The target is the EthD family reductase from a Chloroflexota bacterium, and the binder is a 70-residue minibinder.

Target sequence: MPPWDVACYNCGRWRQRRQAWHCNCSDKLTGGRRMVKEMVLVKRKPGLSREEFIRQYEEVMAPLMLKHCPGIKKYARNYVRTKLMAPPGMEELEFDCITEVWYESKEAFKAFAEFAMSDQGKVIFDTEETFMDTSKTIAVLMEEKVT

Starting binder, the first parent: QKLSLKELKKLRKELKKEFKELIKNDKAWSDDSDAGLFYVYYSFKYVYHLEKKLKKENGDDDDDDDDDDD

Predicted starting complex, target first:
């Protein structure tokens, strides 16, 4: 199912859902401000070597992100080395890197997103186009459990 | 079916507006409020990249006009 329908709920269910959450949120405050973790599956741009993809991410994109999002508390790019297994029909991995980002709060993400969506922040998206296959990006929010 | 460049630009501007509305109305209630912010951001980004792809495929001139945000 397209996440756009759920997220945007366009046209209003998303707004209604937000209101319902407002009414029923059991606010079990878990320590004041809450860190937010996302993971992003990134496929390298077709034609780019693995070494050039890593170089662009490490030397260009990562410094750019840290410059414009100082509330990042952890930023890890986990480059795939070796595929160990995939089910039949999925032999090609649709990603070359799993990137983890911990933001100190949702407000830190909000400030970054406002920049990235402004004219001055086009550089964020344009830089992604130089080394990522942006049609294949998958992003998820995480609820991390640790032992 | 497929959205044109003009329609994609309009959608991207609507998404930016929606993000601004989320910011104004946001309260720190639960983790779901951050999901909405991420959804709108990633939707805007997806549309931005689609516009770029279509511009290349169409050989579009630069009409990078501005986008104005105000």
């Amino acid at each position: 199912m397209p996440p756009w329908d759920v997220a945007c709920y366009n046209c209003g269910r998303w707004r209604q859902r937000r209101q319902a959450w407002h009414c029923n949120c059991s606010d079990k405050l878990t320590g004041g401000r809450r860190m937010v973790k996302e993971m992003v599956l990134v496929k390298r741009k077709p034609g780019l070597s693995r070494e050039e993809f890593i170089r662009q991410y490490e030397e260009v994109m990562a410094p750019l992100m840290l410059k414009h999002c100082p509330g990042i508390k952890k930023y890890a790019r986990n480059y795939v080395r070796t595929k160990l297994m995939a089910p039949p029909g999925m032999e090609e991995l649709e990603f070359d890197c799993i990137t983890e980002v911990w933001y100190e709060s949702k407000e830190a993400f909000k400030a970054f997103a406002e920049f990235a969506m402004s004219d001055q922040g086009k550089v964020i998206f344009d830089t992604e186009e130089t080394f990522m296959d942006t049609s294949k990006t998958i992003a998820v929010l995480m609820e991390e459990k640790v032992t | 079916q497929k959205l044109s460049l003009k329609e994609l630009k309009k959608l991207r501007k609507e998404l930016k507006k929606e993000f601004k509305e989320l910011i104004k109305n946001d309260k720190a209630w639960s983790d779901d409020s951050d999901a909405g912010l991420f959804y709108v951001y990633y939707s805007f980004k997806y549309v931005y990249h689609l516009e770029k792809k279509l511009k290349k495929e169409n050989g579009d001139d630069d009409d990078d006009d501005d986008d104005d945000d105000d």

Every structure and every binding effect described here was computed; none was measured in a laboratory.

## Mutant 1: Glu18Ala

This mutation in the binder's first helix was predicted to leave binding about unchanged, so the parent stayed as it was. Glu18 had no steady contact with the target, and neither did Ala18. The pose shifted, and binder Asp66 gained a salt bridge with target Lys122. The small effect probably reflects how little the side chain was doing at the interface.

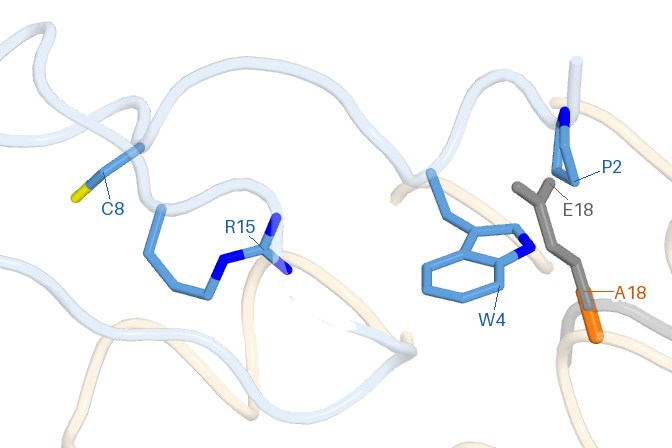
Close-up of Glu18Ala with target Pro2, Trp4, Cys8 and Arg15; the old side chain is gray, the new one orange and the target's residues blue. Dashes in these pictures mark polar contacts in a single prediction; only those that persist from model to model count as bonds in the text.

## Mutant 2: Leu15Trp, Glu18Val, His49Lys

The three mutations together scored level with the parent, which was kept. Trp15, like Leu15, only grazed target Met117, and Val18 found no steady partner. His49, in the third helix, had packed on target Phe125, Glu129 and Thr134 and hydrogen-bonded to Glu128 and Glu129. Lys49 kept only Thr134, through packing and a hydrogen bond. That remaining polar contact may have softened the loss, though the pose also shifted.

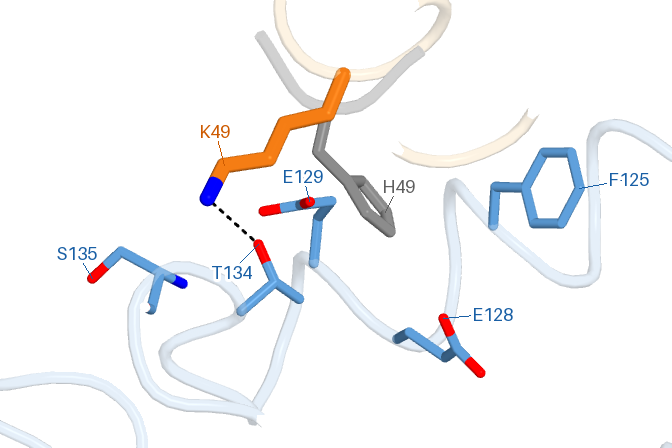
Close-up of His49Lys with target Phe125, Glu128, Glu129, Thr134 and Ser135.

## Mutant 3: Asn25Glu, Asp32Phe, Asp34Val

No clear change in binding was predicted, and the parent was retained. Residue 25 had no steady contact before or after. Phe32 packed on target Trp21 and His22, and its backbone hydrogen-bonded to Lys106. Val34, at the start of the third helix, packed on target Asp27, Val36, Lys106 and Leu141, where Asp34 had met only Lys106. Elsewhere, binder Lys16 let go of target Met117 and paired with Asp119 instead. The new nonpolar contacts were plausibly offset by such losses as the pose moved.

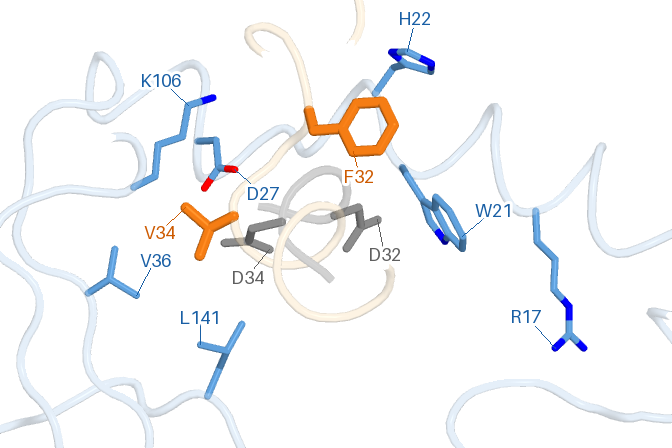
Close-up of Asp34Val and Asp32Phe with target Arg17, Trp21, His22, Asp27, Val36, Lys106 and Leu141.

## Mutant 4: Leu22Gln, Asp34Tyr, Asp69His

This mutant scored about the same as the parent, so none of its mutations was carried forward. Gln22 in the first helix barely reached target Arg18, on which Leu22 had packed. Tyr34 packed on target Val36, Lys106 and Leu141, a broader contact than Asp34 had made. His69, in the tail, touched nothing steadily. Binder Leu37 also lost its packing on target Phe109. A larger side chain at 34 may have gained surface while contact was lost nearby.

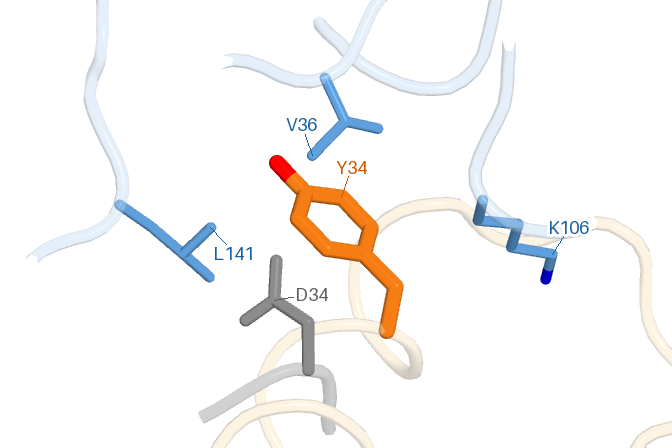
Close-up of Asp34Tyr with target Val36, Lys106 and Leu141.

## Mutant 5: Phe44Tyr

The single mutation was predicted to strengthen binding plainly, and Tyr44 became part of the new parent. Phe44, in the third helix, had packed on target Met117 and Phe125. Tyr44 kept both contacts and added a side-chain hydrogen bond to the backbone of Met117. Binder Lys16 lost its packing on Met117 as the pose shifted. The likely benefit is that tyrosine keeps the aromatic ring while its hydroxyl supplies a polar contact.

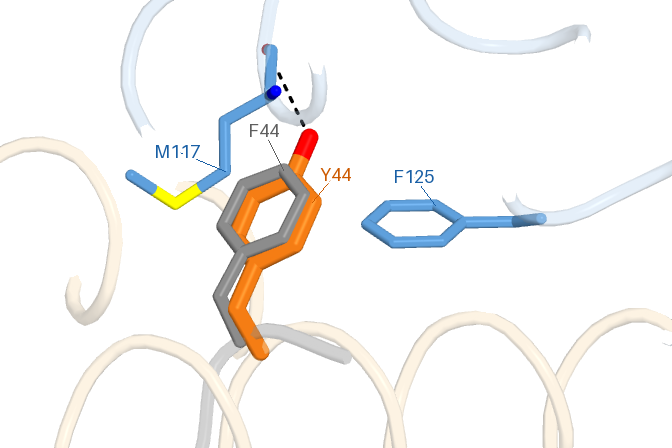
Close-up of Phe44Tyr with target Met117 and Phe125.

## Mutant 6: Ser30Glu, Asp32Ala, Lys52Arg, Lys56Arg

Together these mutations scored above the parent, a plain predicted gain, and all four were carried forward. Glu30 only brushed target Cys23. Ala32 made a backbone hydrogen bond to target Lys106. Arg52 gave up the salt bridge that Lys52 had held with Asp126, while Arg56 formed one with Glu129; Lys56 had instead sat near the like-charged target Lys45. Binder Trp29 also gained packing and a hydrogen bond at target Glu107. The new charge pairing at 56 may have helped, but the four effects cannot be separated.

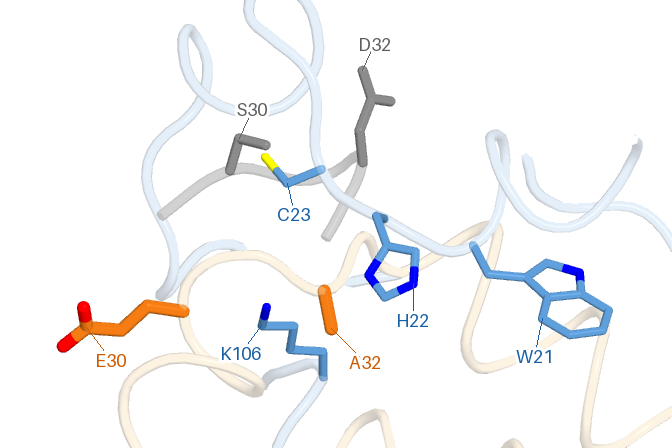
Close-up of Asp32Ala and Ser30Glu with target Trp21, His22, Cys23 and Lys106, the old binder laid onto the new pose.

## Mutant 7: Glu21Ala

Predicted binding barely differed from the parent's, and the parent remained in place. Residue 21, in the first helix, had no steady target contact with either side chain. Binder Ser33 gained a hydrogen bond to the backbone of target Trp21, while binder Leu3 lost its packing on Val6. Position 21 probably lies too far from the target for its charge to matter much.

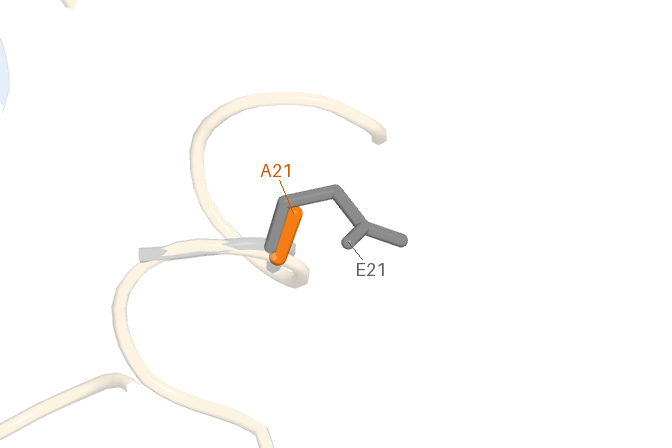
Close-up of Glu21Ala, with no target residue close enough to be drawn.

## Mutant 8: Ala35Asp

The mutation brought no clear predicted change, so Ala35 stayed. Ala35, early in the third helix, had lightly touched target Ala20 and Leu141; Asp35 touched only Leu141. Binder Ser33 lost its hydrogen bond to the backbone of Ala20, and binder Phe38 lost its packing on Glu38. Aspartate's charge found no partner here, which may be why it brought no advantage.

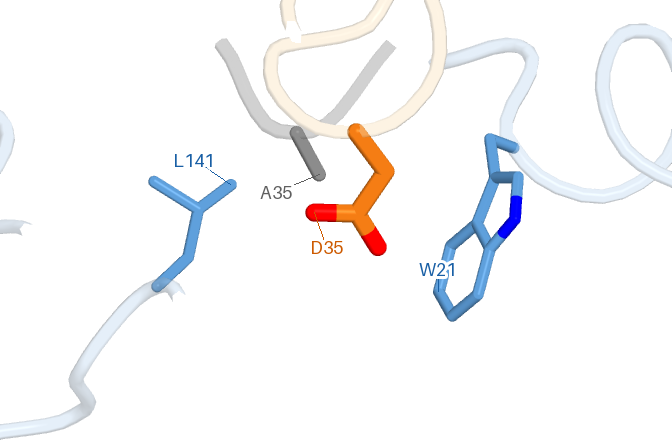
Close-up of Ala35Asp with target Trp21 and Leu141.

## Mutant 9: Glu18Arg, Leu37Ile, Lys45Tyr, Tyr48Phe

The combination was predicted to weaken binding, and the parent was kept. Arg18 lost Glu18's salt bridge with target Arg18 and its packing on Trp21. Ile37 kept Lys106 and Phe109 but not Lys110. Tyr45 traded a salt bridge with Glu128 for hydrogen bonds to Glu128 and Thr137 and wider packing. Phe48 still packed on target Phe125 but lost the hydrogen bond to Asp126. Without its hydroxyl, residue 48 could no longer make that polar contact, a possible contributor to the drop, though the pose shifted too.

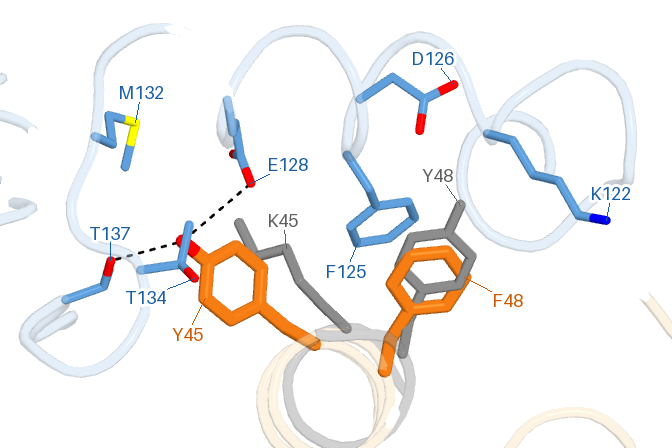
Close-up of Lys45Tyr and Tyr48Phe with target Lys122, Phe125, Asp126, Glu128, Met132, Thr134 and Thr137.

## Mutant 10: Leu3Phe, Glu14Phe, Ser33Tyr, Phe38Ser

This mutant scored far below the parent, which was left unchanged. In the parent, Leu3 packed on target Val6, Glu14 lay lightly against Tyr9, Trp14 and Arg15, and Ser33 hydrogen-bonded to the backbone of Ala20. Phe38 packed on Val36, Glu38, Tyr103, Phe109 and Leu141. The mutant's placement on the target was too uncertain for its new contacts to be read. Serine is small and polar, so it probably filled the largely nonpolar site at 38 poorly, but the other mutations may share the blame.

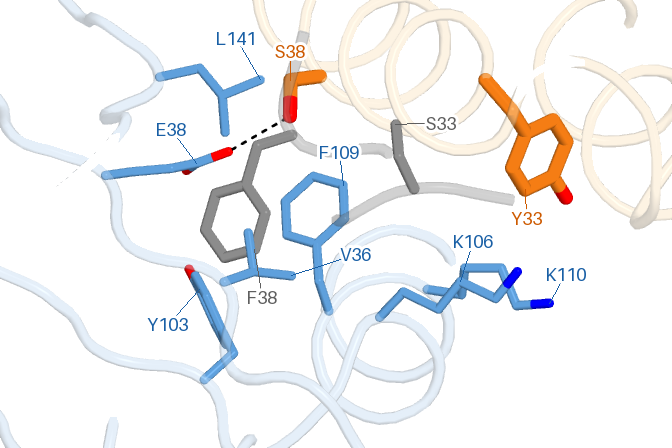
Close-up of Phe38Ser and Ser33Tyr with target Val36, Glu38, Tyr103, Lys106, Phe109, Lys110 and Leu141.

## Mutant 11: Lys16Ile

Predicted binding stayed about level, and Lys16 was retained. In the first helix, Lys16 had packed on target Met117 and hydrogen-bonded to its backbone. Ile16 kept only a light touch on Met117. Elsewhere, binder Tyr48 gained packing on target Asp126. Isoleucine cannot replace the lost side-chain hydrogen bond, yet the contacts do not show clearly why that cost so little.

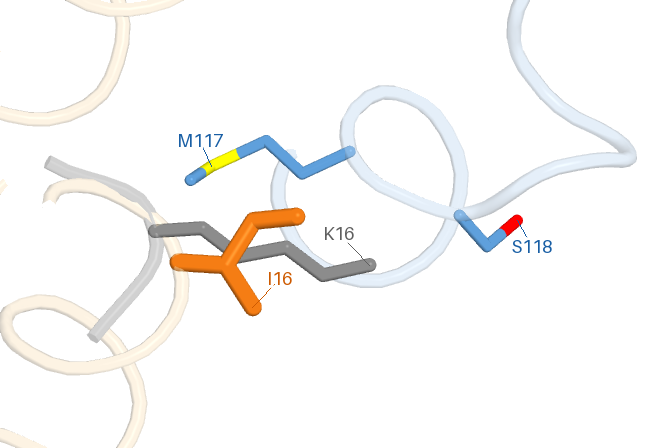
Close-up of Lys16Ile with target Met117 and Ser118.

## Mutant 12: Glu7Ile, Asp31Pro, Tyr39Phe, Asp67Leu

The four mutations together were predicted to weaken binding, so the parent stood. Ile7 lost a slight contact with target Tyr9. Pro31 lost both a backbone hydrogen bond with Cys23 and a salt bridge with Lys28. Tyr39 had packed on target Pro3, Trp4 and Trp21 and hydrogen-bonded to the backbone of Pro3; Phe39 held none of these. Leu67 removed a negative charge near target Asp119. The missing hydroxyl at 39 may have mattered, but the pose shifted and no single mutation can be blamed.

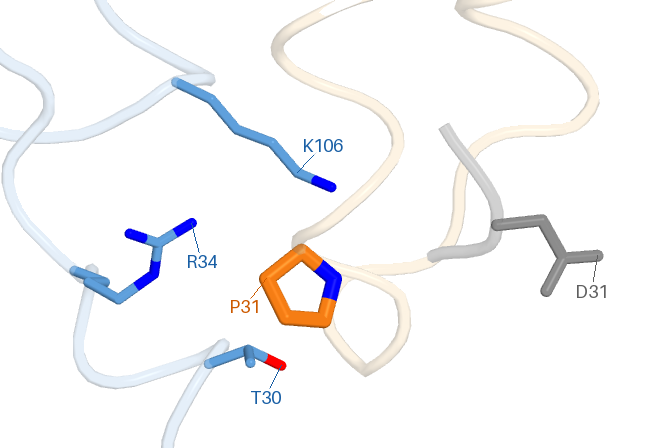
Close-up of Asp31Pro with target Thr30, Arg34 and Lys106, the old binder laid onto the new pose.

## Mutant 13: Leu22Ala, Arg52Lys, Arg56Lys

This mutant scored below the parent, and its mutations were dropped. Ala22 still packed on target Trp21. Lys52 recovered a salt bridge with Asp126, but Lys56 lost the one Arg56 had made with Glu129. Binder Glu18 also lost its packing on Trp21. The lost charge pair at 56 is a plausible factor, although the smaller side chain at 22 was tested in the same mutant.

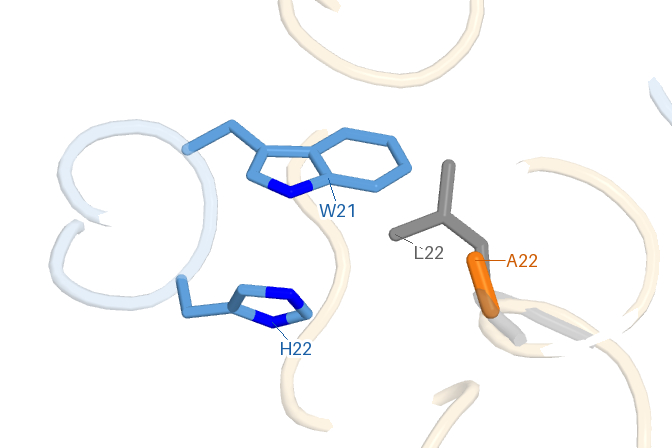
Close-up of Leu22Ala with target Trp21 and His22.

## Mutant 14: Gly36Asp, Phe38Leu, Asp66Ser

The three mutations together were predicted to strengthen binding plainly, and all entered the new parent. Asp36, in the third helix, formed a salt bridge with target Arg18, which Gly36 could not do. Leu38 kept its packing on Val36, Glu38, Phe109 and Leu141, losing only Tyr103. Ser66 lightly touched Asp119. Binder Glu18 moved its packing from target Trp21 to Trp14. The opposite charges at Asp36 and Arg18 may have contributed, but the gain belongs to the combination.

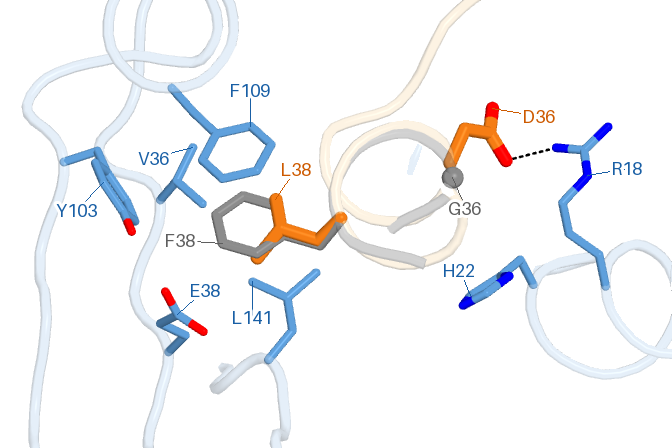
Close-up of Phe38Leu and Gly36Asp with target Arg18, His22, Val36, Glu38, Tyr103, Phe109 and Leu141.

## Mutant 15: Lys16Trp, Lys45Thr, Tyr48Arg

A large loss of binding was predicted, and the parent was kept. Trp16 packed on target Met117 but lost the hydrogen bond to its backbone. Thr45 still met Phe125 but lost Glu128, including the salt bridge. Arg48 also packed on Phe125, without Tyr48's contact with Lys122 or hydrogen bond to Asp126. Losing polar partners at all three positions probably hurt, though their shares are unknown.

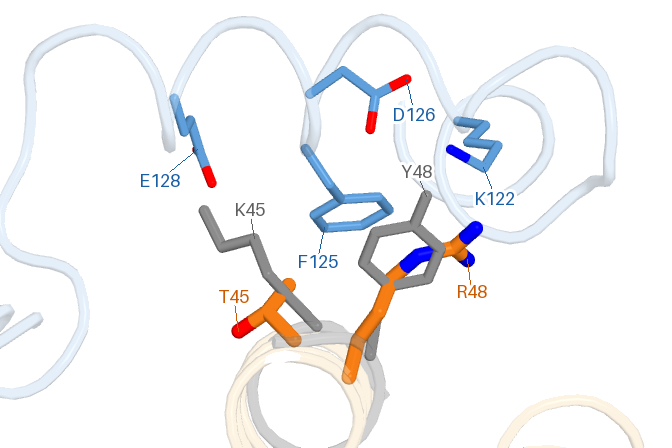
Close-up of Tyr48Arg and Lys45Thr with target Lys122, Phe125, Asp126 and Glu128.

## Mutant 16: Leu37Met, His49Phe, Arg56Asn

The combination scored below the parent, which therefore remained. Met37 kept Leu37's packing on target Lys106 and Phe109. Phe49 still packed on Phe125, Glu129 and Thr134 but lost the hydrogen bonds to Glu128 and Glu129. Asn56 lost the salt bridge with Glu129, which binder Arg52 took up instead. Phenylalanine's side chain cannot hydrogen-bond as histidine's can, a likely but unisolated part of the loss.

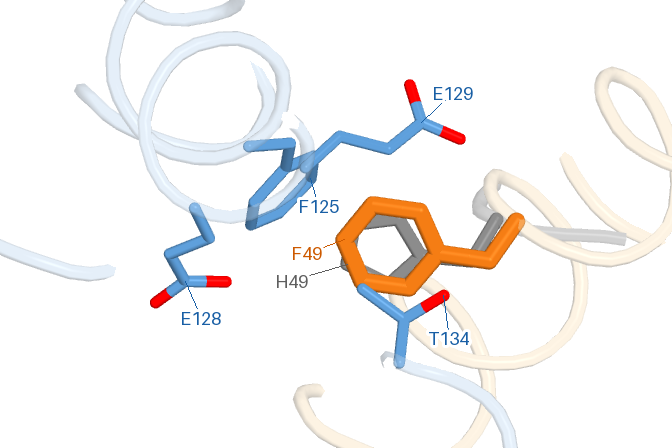
Close-up of His49Phe with target Phe125, Glu128, Glu129 and Thr134.

## The best design and what this target wants

The best design was mutant 14, built on the mutations kept from mutants 5 and 6. It was predicted to bind far better than the starting design.

Best binder sequence: QKLSLKELKKLRKELKKEFKELIKNDKAWEDASDADLLYVYYSYKYVYHLERKLKRENGDDDDDDSDDDD

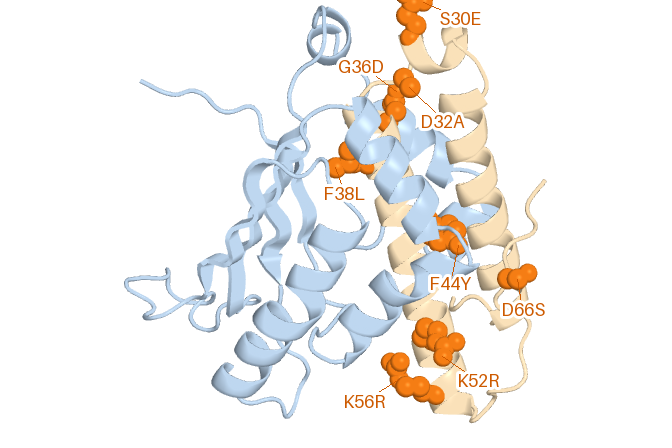
The whole final complex, with the target pale blue, the binder pale orange and the side chains that differ from the start shown as orange spheres.

The predictions favor a third binder helix that combines nonpolar packing with well-placed polar groups. The clearest lesson is at 44, where tyrosine alone improved on phenylalanine: it kept the packing on target Met117 and Phe125 and added a hydrogen bond.

Position 38 faces target Val36, Phe109 and Leu141 and appears to want a nonpolar side chain. Leucine was part of a gain and serine part of a severe loss, but both came with other mutations. Tyrosines at 39 and 48 look worth keeping for their packing and hydrogen bonds, again on evidence from combinations.

Charge should match the local surface. Asp36 suits target Arg18, while Lys45 and Arg56 suit the acidic patch at Glu128 and Glu129. His49 also serves that patch; lysine there was tolerated in a combination, while phenylalanine appeared in a weaker one.

Positions 18 and 21 accepted alanine with little predicted change, and 35 accepted aspartate, so they offer room for adjustment rather than obvious gains. Lys16 tolerated isoleucine despite losing a hydrogen bond. The main things to avoid are a small polar residue at 38 and the loss of several polar partners at once around target Met117, Asp126 and Glu128.